Designing a nanobody against RimM

The site on ribosome maturation factor RimM poses a mixed chemical problem. A strand carrying small nonpolar side chains runs beside loops and short helices bearing both acidic and basic groups. A binder has to cover the greasy parts while leaving the nearby polar groups with either a partner or access to water.

Target sequence: MSDLICVGSVAGSFGVRGEVRLKSFCAVPEDIEMYSPLTDESGTARYPIVLTRAIKNGFAAHLGGVETKEEADALKGLRLYTQRDRLPSLPDDEFYHTDLIGLEVFDTGGTLLGKVISVQNHGAADLLEIGGAGLKSPVLLPFTQAAVPTVDLEQRRIVADPPEGLF

Starting nanobody: QVQLVESGGGLVQAGGSLRLSCAASGSDFSFYQMGWYRQAPGKQREVVATSFEGLPPFYADSVKGRFTISRDNDKNTVDLQMNNLKPEDTADYYCRAIPQGTRHGPRKYWGQGTQVTVSS

Backbone model:
């Protein structure tokens, strides 16, 4: 019964016709559509979804039954869940630094941000140094569950939800 | 195994109408989210319309009021009625099915496509 796992969230409205800005935490971010319908944390509210286009750090998406900007805005912050057993695998929470180097890093909308070139530690927490993909200079991404919701060693991908302005 | 076959494409003058049909086989389609997508030359594939069980359909802004998606679960078909066609509707049209409730991950199913050309 409490076998739900968070696979994304609503970041706010997109446009004026009820689309939302959707963040995906799936290892392949566009796969979130294939778990439609998604639910709230209790599993009682159900949201069929369709992705309309990729945007910076997310997707524009239609949620079934959400037809106005006001309705979409009311869902800001909503976390979206699917049954754990629908997922092909669960990410590991523990990682060797050498396994992280070379992984491609995507935002929660599937846009490539770069690759992990090193893992640094400046006290209490690790930082991922991200380079390539047109970056002017390497970016230090905090290696926290909030900033890095997904690490997938089988697909060799990281999904990042970076702090505002970091990229 | 799910198979999707589109039909109904062709050449039509601007202002005309076409009805696309997607015949589906290999599963109980009542558990699928069904939609129509299109891809114009040199552009990315985009959603046109999506049918939801028990909810109003979704339509892209560019086709709203002109296109109607309909679904017949008894015949396992999903149709797209396209009225008042414009040259910018010229594209390959694809049927898409997203199975729901599938253990160990969903599958993506696409048809082979049917070409629609709208002349001015």
């Amino acid at each position: 019964m409490s076998d739900l796992i968070c696979v994304g969230s609503v970041a706010g409205s997109f446009g004026v016709r009820g689309e939302v800005r959707l963040k995906s935490f799936c290892a392949v971010p566009e796969d979130i559509e294939m778990y439609s319908p998604l639910t709230d944390e209790s599993g009682t509210a159900r949201y069929p979804i369709v992705l309309t286009r990729a945007i910076k750090n997310g997707f524009a998406a239609h949620l079934g039954g959400v037809e106005t900007k006001e309705e979409a805005d009311a869902l800001k912050g909503l976390r979206l869940y699917t049954q754990r057993d629908r997922l092909p695998s669960l990410p590991d929470d523990e990682f060797y630094h050498t396994d992280l180097i070379g992984l491609e890093v995507f935002d929660t909308g599937g846009t490539l941000l770069g690759k992990v070139i090193s893992v640094q530690n400046h006290g209490a927490a690790d930082l991922l140094e991200i380079g390539g993909a047109g970056l002017k200079s390497p970016v230090l991404l905090p290696f926290t569950q909030a900033a890095v919701p997904t690490v997938d060693l089988e697909q060799r991908r990281i999904v990042a939800d970076p702090p505002e302005g970091l990229f | 195994q799910v198979q999707l076959v589109e039909s109904g494409g062709g050449l039509v003058q601007a202002g005309g109408s076409l009805r696309l049909s997607c015949a589906a086989s290999g599963s109980d389609f009542s558990f699928y989210q069904m939609g129509w997508y299109r891809q114009a030359p040199g552009k990315q594939r985009e959603v046109v319309a999506t049918s939801f069980e028990g909810l109003p359909p979704f339509y892209a802004d560019s086709v709203k009021g002109r296109f109607t998606i309909s679904r017949d679960n008894d015949k396992n078909t999903v149709d797209l009625q396209m009225n008042n066609l414009k040259p910018e509707d010229t594209a390959d049209y694809y049927c898409r099915a997203i199975p729901q409730g599938t253990r160990h991950g969903p599958r993506k199913y696409w048809g082979q496509g049917t070409q629609v050309t709208v002349s001015s």

All structures and outcomes here are computed, and none has been checked by experiment. Residues are numbered sequentially along each chain, not by an antibody scheme.

In the starting model, the binder's CDR2 and nearby framework cover the target's Pro48, Val50, Thr52 and His62, while CDR3 lies over the helix containing Glu33, Met34 and Tyr35. Each mutant is built on the best design so far, the baseline, and compared with it. Replacements always refer to the binder.

Mutant 1 changes glutamine 33 to leucine, glycine 101 to phenylalanine and proline 106 to alanine. Gln33 hydrogen bonds to the target's Ser36 and Ile49 backbone, Gly101 grazes its Arg86, and Pro106 rests on its Met34 and Tyr35. Predicted binding is far weaker, with no reliable pose. Leucine cannot make those hydrogen bonds and alanine offers less surface than proline, but the blame cannot be divided among three replacements.

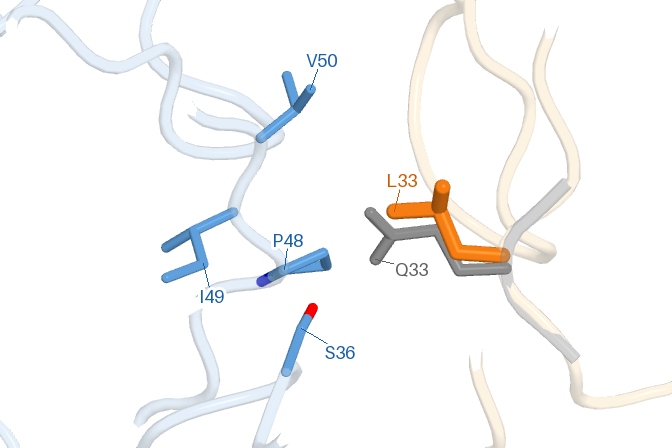
Glutamine 33 to leucine near the target's Ser36 and Ile49, with the old side chain gray, the new one orange and target residues blue. These views use one predicted model apiece and draw its polar contacts as dashes; the description keeps to bonds found in a majority of the models.

Mutant 2 takes glutamine 33 to histidine and arginine 96 to lysine, altering the same hydrogen bonding residue and a salt bridge to the target's Glu33. Computed binding drops sharply, and the model finds no convincing placement. Both replacements preserve polarity but alter reach and geometry, which may matter more here than chemical class.

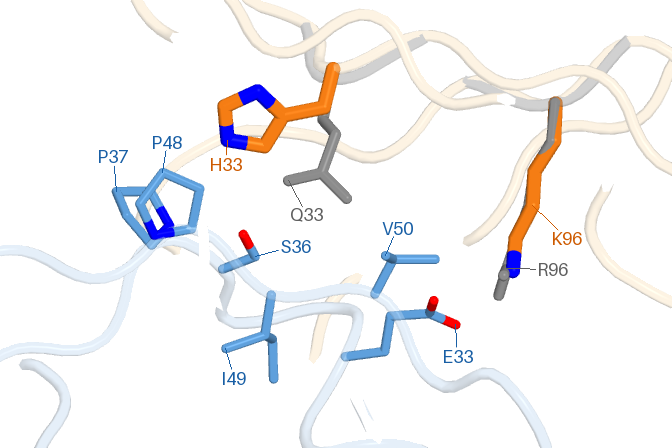
Glutamine 33 to histidine and arginine 96 to lysine, with the target's Glu33, Ser36 and Ile49.

Mutant 3 has one replacement, leucine 55 to phenylalanine, at a CDR2 position touching the target's Pro48 and Gly64. It ranks about level with the baseline and is not kept. The ring contacts only Pro48, while the binder's Gln33 loses both hydrogen bonds and its Phe52 leaves the target's His62. The contacts do not explain why those losses cost so little.

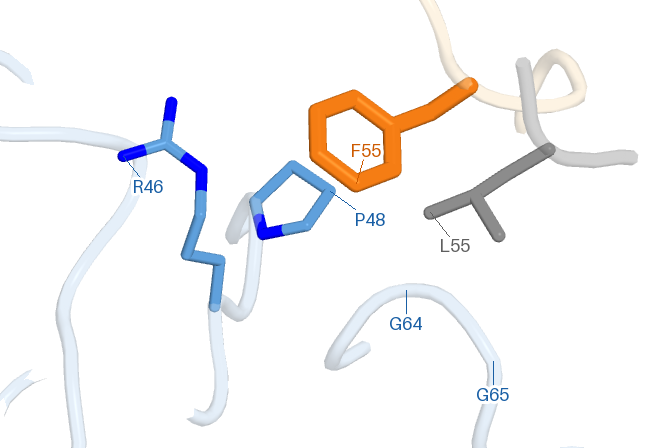
Leucine 55 to phenylalanine beside the target's Pro48 and Gly64.

Mutant 4 combines leucine 55 to tyrosine, isoleucine 98 to asparagine and glycine 105 to serine. On the target, Leu55 covers Pro48 and Gly64, Ile98 lies against Glu33 and Met34, and Gly105 brushes Arg86. The modelled interaction gets much weaker and has no dependable pose. Since position 55 has already accepted a ring, a polar amide against the target's methionine is a reasonable suspect, though it is not tested alone.

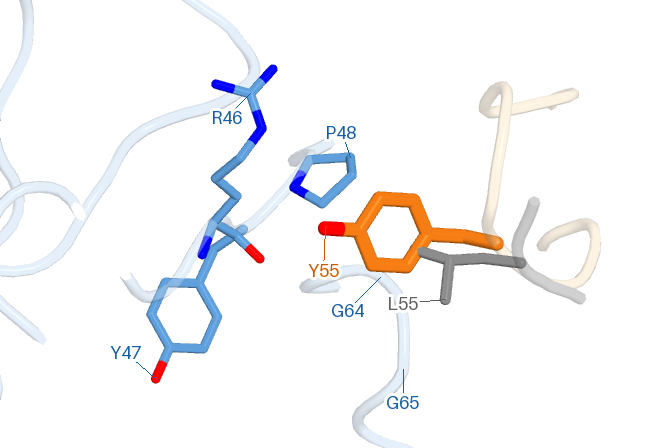
Leucine 55 to tyrosine near the target's Arg46, Pro48 and Gly64.

Mutant 5 changes glutamine 33 to arginine and phenylalanine 52 to tryptophan. Gln33 bonds to the target's Ser36 and Ile49, and Phe52 sits on its Pro48, Val50 and His62. This pair ranks far lower, without a trustworthy complex. Both new side chains are larger, so crowding in the middle of the interface is plausible.

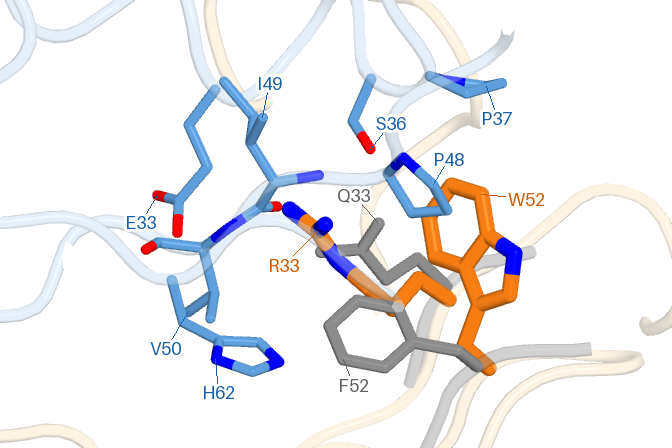
Glutamine 33 to arginine and phenylalanine 52 to tryptophan, facing the target's Ser36, Pro48, Val50 and His62.

Mutant 6 turns glutamine 100 to tyrosine in CDR3, where the glutamine leans on the target's Pro37. Computed binding goes up, and Tyr100 enters the baseline. The tyrosine only skims the target's Arg46, but the binder's Pro106 gains contact with the target's Pro88. The benefit may therefore come from how the loop settles rather than from the ring's own contacts.

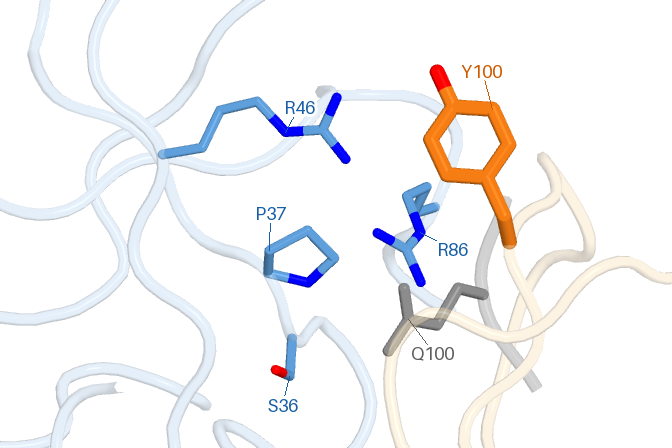
Glutamine 100 to tyrosine near the target's Pro37 and Arg46.

Mutant 7 is tyrosine 32 to phenylalanine, removing the hydroxyl from a CDR1 ring that touches the target's Pro37. Predicted binding is essentially unchanged, so the baseline stays. Phe32 spreads over the target's Ser36, Pro37 and Pro48, but the binder's Pro106 loses its new contact with Pro88. The gain and loss may cancel.

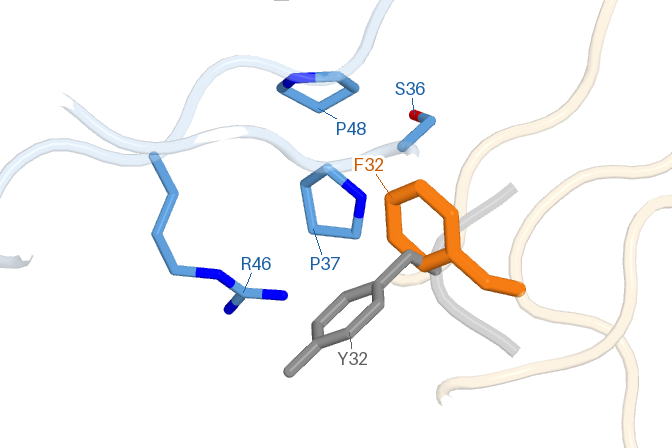
Tyrosine 32 to phenylalanine beside the target's Ser36, Pro37 and Pro48.

Mutant 8 pairs phenylalanine 52 to methionine with threonine 102 to aspartate. In this baseline Phe52 contacts the target's Pro48, Val50, His62 and Gly64, whereas Thr102 hardly reaches its Arg86. Computed binding goes down steeply, leaving no credible pose. Flexible methionine may be a poor substitute for a flat ring spanning four residues, although the added charge could also contribute.

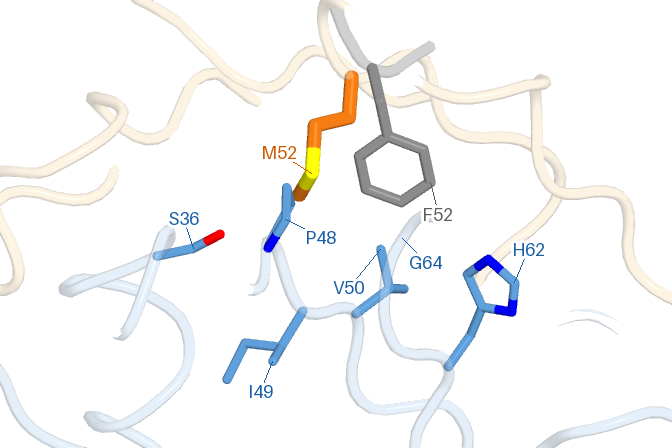
Phenylalanine 52 to methionine, with the target's Pro48, Val50, His62 and Gly64.

Mutant 9 brings together tyrosine 32 to phenylalanine and leucine 55 to phenylalanine. The old residues touch the target's Pro37 and its Pro48 and Gly64, respectively. Predicted binding is stronger, and both replacements carry forward. Phe32 again covers the target's Ser36, Pro37 and Pro48, while Phe55 meets Arg46 and Pro48. Neither helped alone, although Phe55 was tried before Tyr100 arrived. Two rings sharing the nonpolar surface of Pro48 may achieve what one does not.

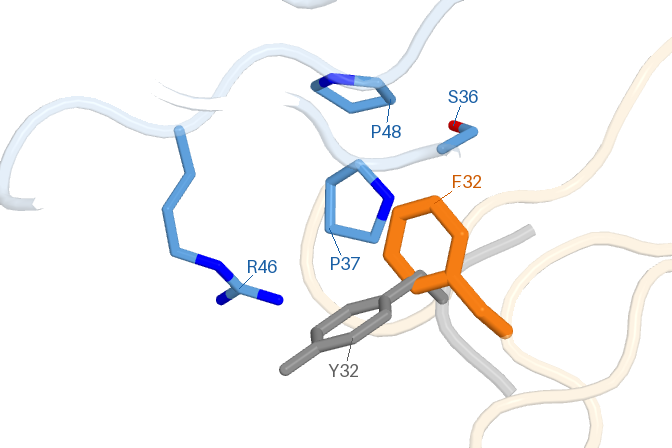
Tyrosine 32 to phenylalanine, shown with the target's Ser36, Pro37, Arg46 and Pro48.

Mutant 10 changes phenylalanine 32 to tryptophan and phenylalanine 58 to leucine. Phe32 lies across the target's Ser36, Pro37 and Pro48, and Phe58 against its Thr52 and His62. The design ranks much lower and cannot be placed with confidence. Tryptophan may be too bulky, or leucine may cover the target's histidine less well than a ring does.

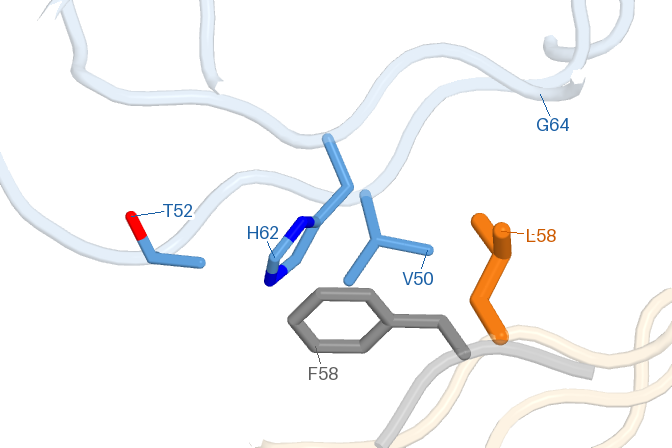
Phenylalanine 58 to leucine near the target's Val50, Thr52 and His62.

Mutant 11 makes phenylalanine 58 to tyrosine and lysine 108 to proline. Phe58 rests on the target's Thr52 and His62, while Lys108 by now has no lasting contact. The modelled interaction gets stronger, and both replacements join the baseline. Tyr58 keeps the ring contacts and hydrogen bonds to the target's Glu19, and Pro108 settles on its Met34. Elsewhere, the binder's Phe52 and Asp61 add packing on the target's Ile49 and Arg17, while its Tyr37 loses a hydrogen bond to Glu33. Either replacement could account for the gain.

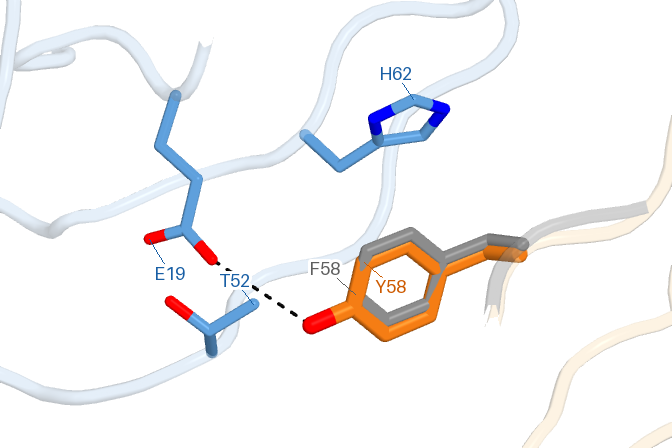
Phenylalanine 58 to tyrosine with the target's Glu19, Thr52 and His62.

Mutant 12 takes tyrosine 58 to lysine and proline 108 to lysine, changing the residues that meet the target's Glu19, Thr52 and His62 and its Met34. Predicted binding is much weaker, and no well-defined pose emerges. Earlier baselines carried Lys108, so suspicion falls on position 58. A possible salt bridge to Glu19 apparently does not make up for the ring.

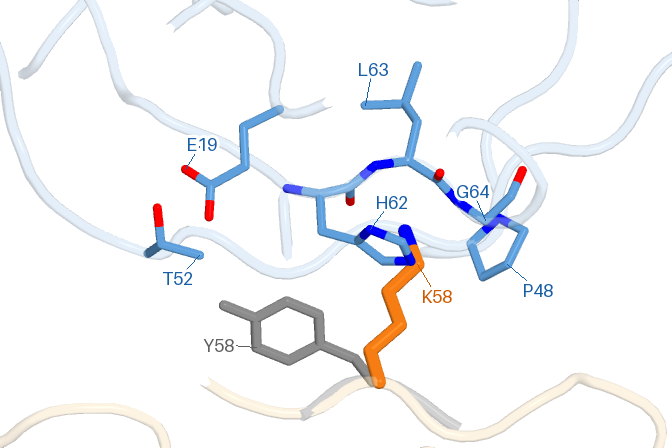
Tyrosine 58 to lysine near the target's Glu19, Thr52 and His62.

Mutant 13 alters CDR3 with arginine 103 to proline, glycine 105 to aspartate and proline 108 to leucine. Arg103 hydrogen bonds to the backbone of the target's Asp85, Gly105 has no steady partner, and Pro108 touches the target's Met34. It ranks higher, and all three are kept. Pro103 just grazes the target's Asp85 and Arg86, and the other two make no persistent contact. The binder's Tyr37 regains Glu33, Phe55 reaches Gly64 and Tyr58 reaches Val50, while Tyr58 loses its Glu19 bond, Thr50 leaves Val50 and Phe52 leaves Ile49. The contacts give no clear explanation, though a stiffer loop is one possibility.

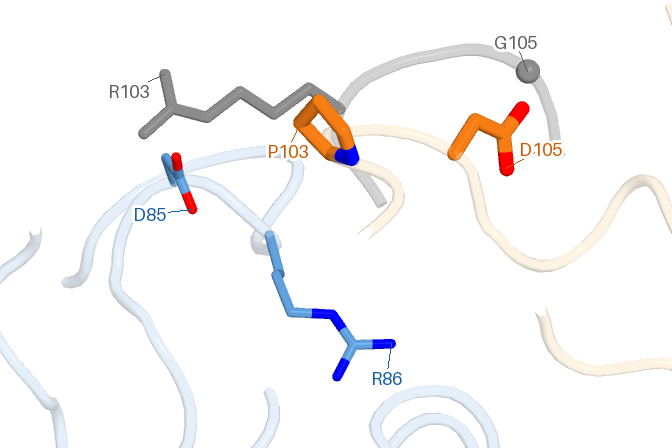
Arginine 103 to proline and glycine 105 to aspartate beside the target's Asp85 and Arg86.

Mutant 14 changes phenylalanine 52 to methionine and tyrosine 58 to serine. Between them, these rings cover the target's Pro48, Val50, Thr52 and His62. Computed binding falls a long way, with no secure pose. Removing both probably leaves too little flat surface against the strands, which agrees with the earlier mutants that gave up either ring.

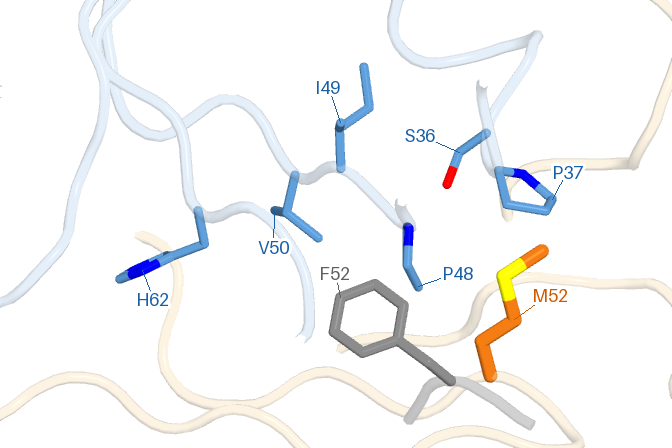
Phenylalanine 52 to methionine facing the target's Pro48, Val50 and His62.

Mutant 15 tries phenylalanine 32 to glutamate and arginine 107 to lysine. Phe32 contacts the target's Ser36, Pro37 and Pro48, and Arg107 has no consistent contact. The ranking barely moves, and the baseline is retained. Glu32 gives up Pro48 but still lies on Ser36 and Pro37, adding a hydrogen bond to the serine. Lys107 brushes the target's Met34, and the binder's His104 and Phe52 pick up the target's Asp85 and Ile49. These polar and packing gains may offset the lost ring.

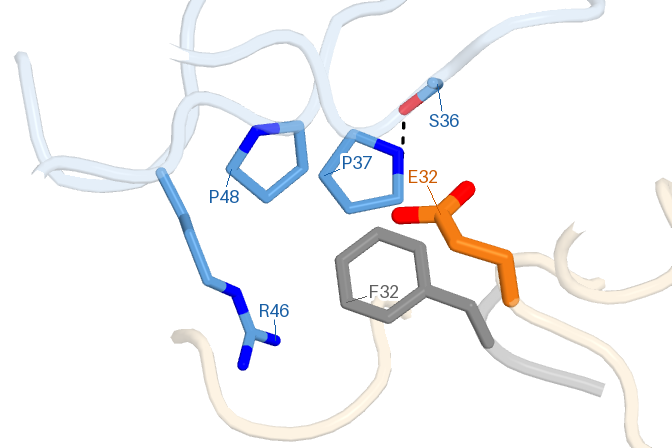
Phenylalanine 32 to glutamate near the target's Ser36, Pro37 and Pro48.

The best design overall is mutant 13, which ranks far above the start and has a confidently predicted interface. It carries Phe32, Phe55, Tyr58, Tyr100, Pro103, Asp105 and Leu108.

Final nanobody: QVQLVESGGGLVQAGGSLRLSCAASGSDFSFFQMGWYRQAPGKQREVVATSFEGFPPYYADSVKGRFTISRDNDKNTVDLQMNNLKPEDTADYYCRAIPYGTPHDPRLYWGQGTQVTVSS

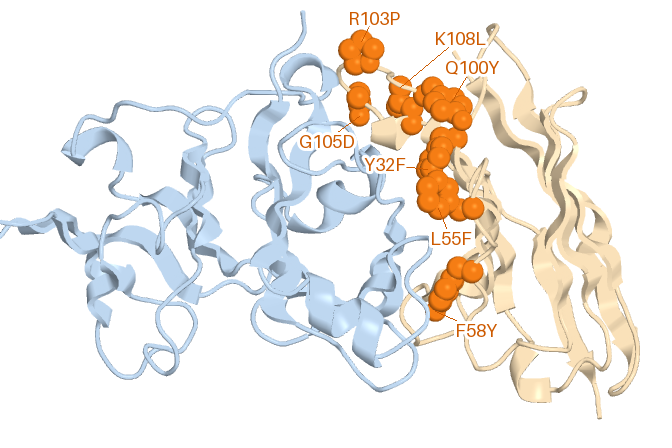
The final complex, with the target pale blue, the binder pale orange and side chains that differ from the start as orange spheres.

For this target, the predictions favor aromatic cover over Pro48, Val50, Thr52 and His62. On the binder, that means phenylalanine at 52 and phenylalanine or tyrosine at 58, supported by Val47 and by the pairing of Phe32 with Phe55. Position 32 has some latitude, since glutamate is tolerated there alongside Lys107.

Around the rings, the models favor specific polar partners: the binder's Gln33 for the target's Ser36 and Ile49 backbone, Arg96 and Tyr37 for Glu33, and Asp61 for Arg17. The binder's Ile98 and Pro106 give the target's Met34 nonpolar cover. Tyr100 is the only replacement that helps on its own, and CDR3 positions 103, 105 and 108 accept quite different side chains.

The predictions argue against removing the rings at 52 and 58, introducing tryptophan at 32 or 52, or replacing Gln33, Arg96, Ile98 or Pro106. Each warning comes from mutants with several replacements, so it marks a risky position without establishing an individual cause.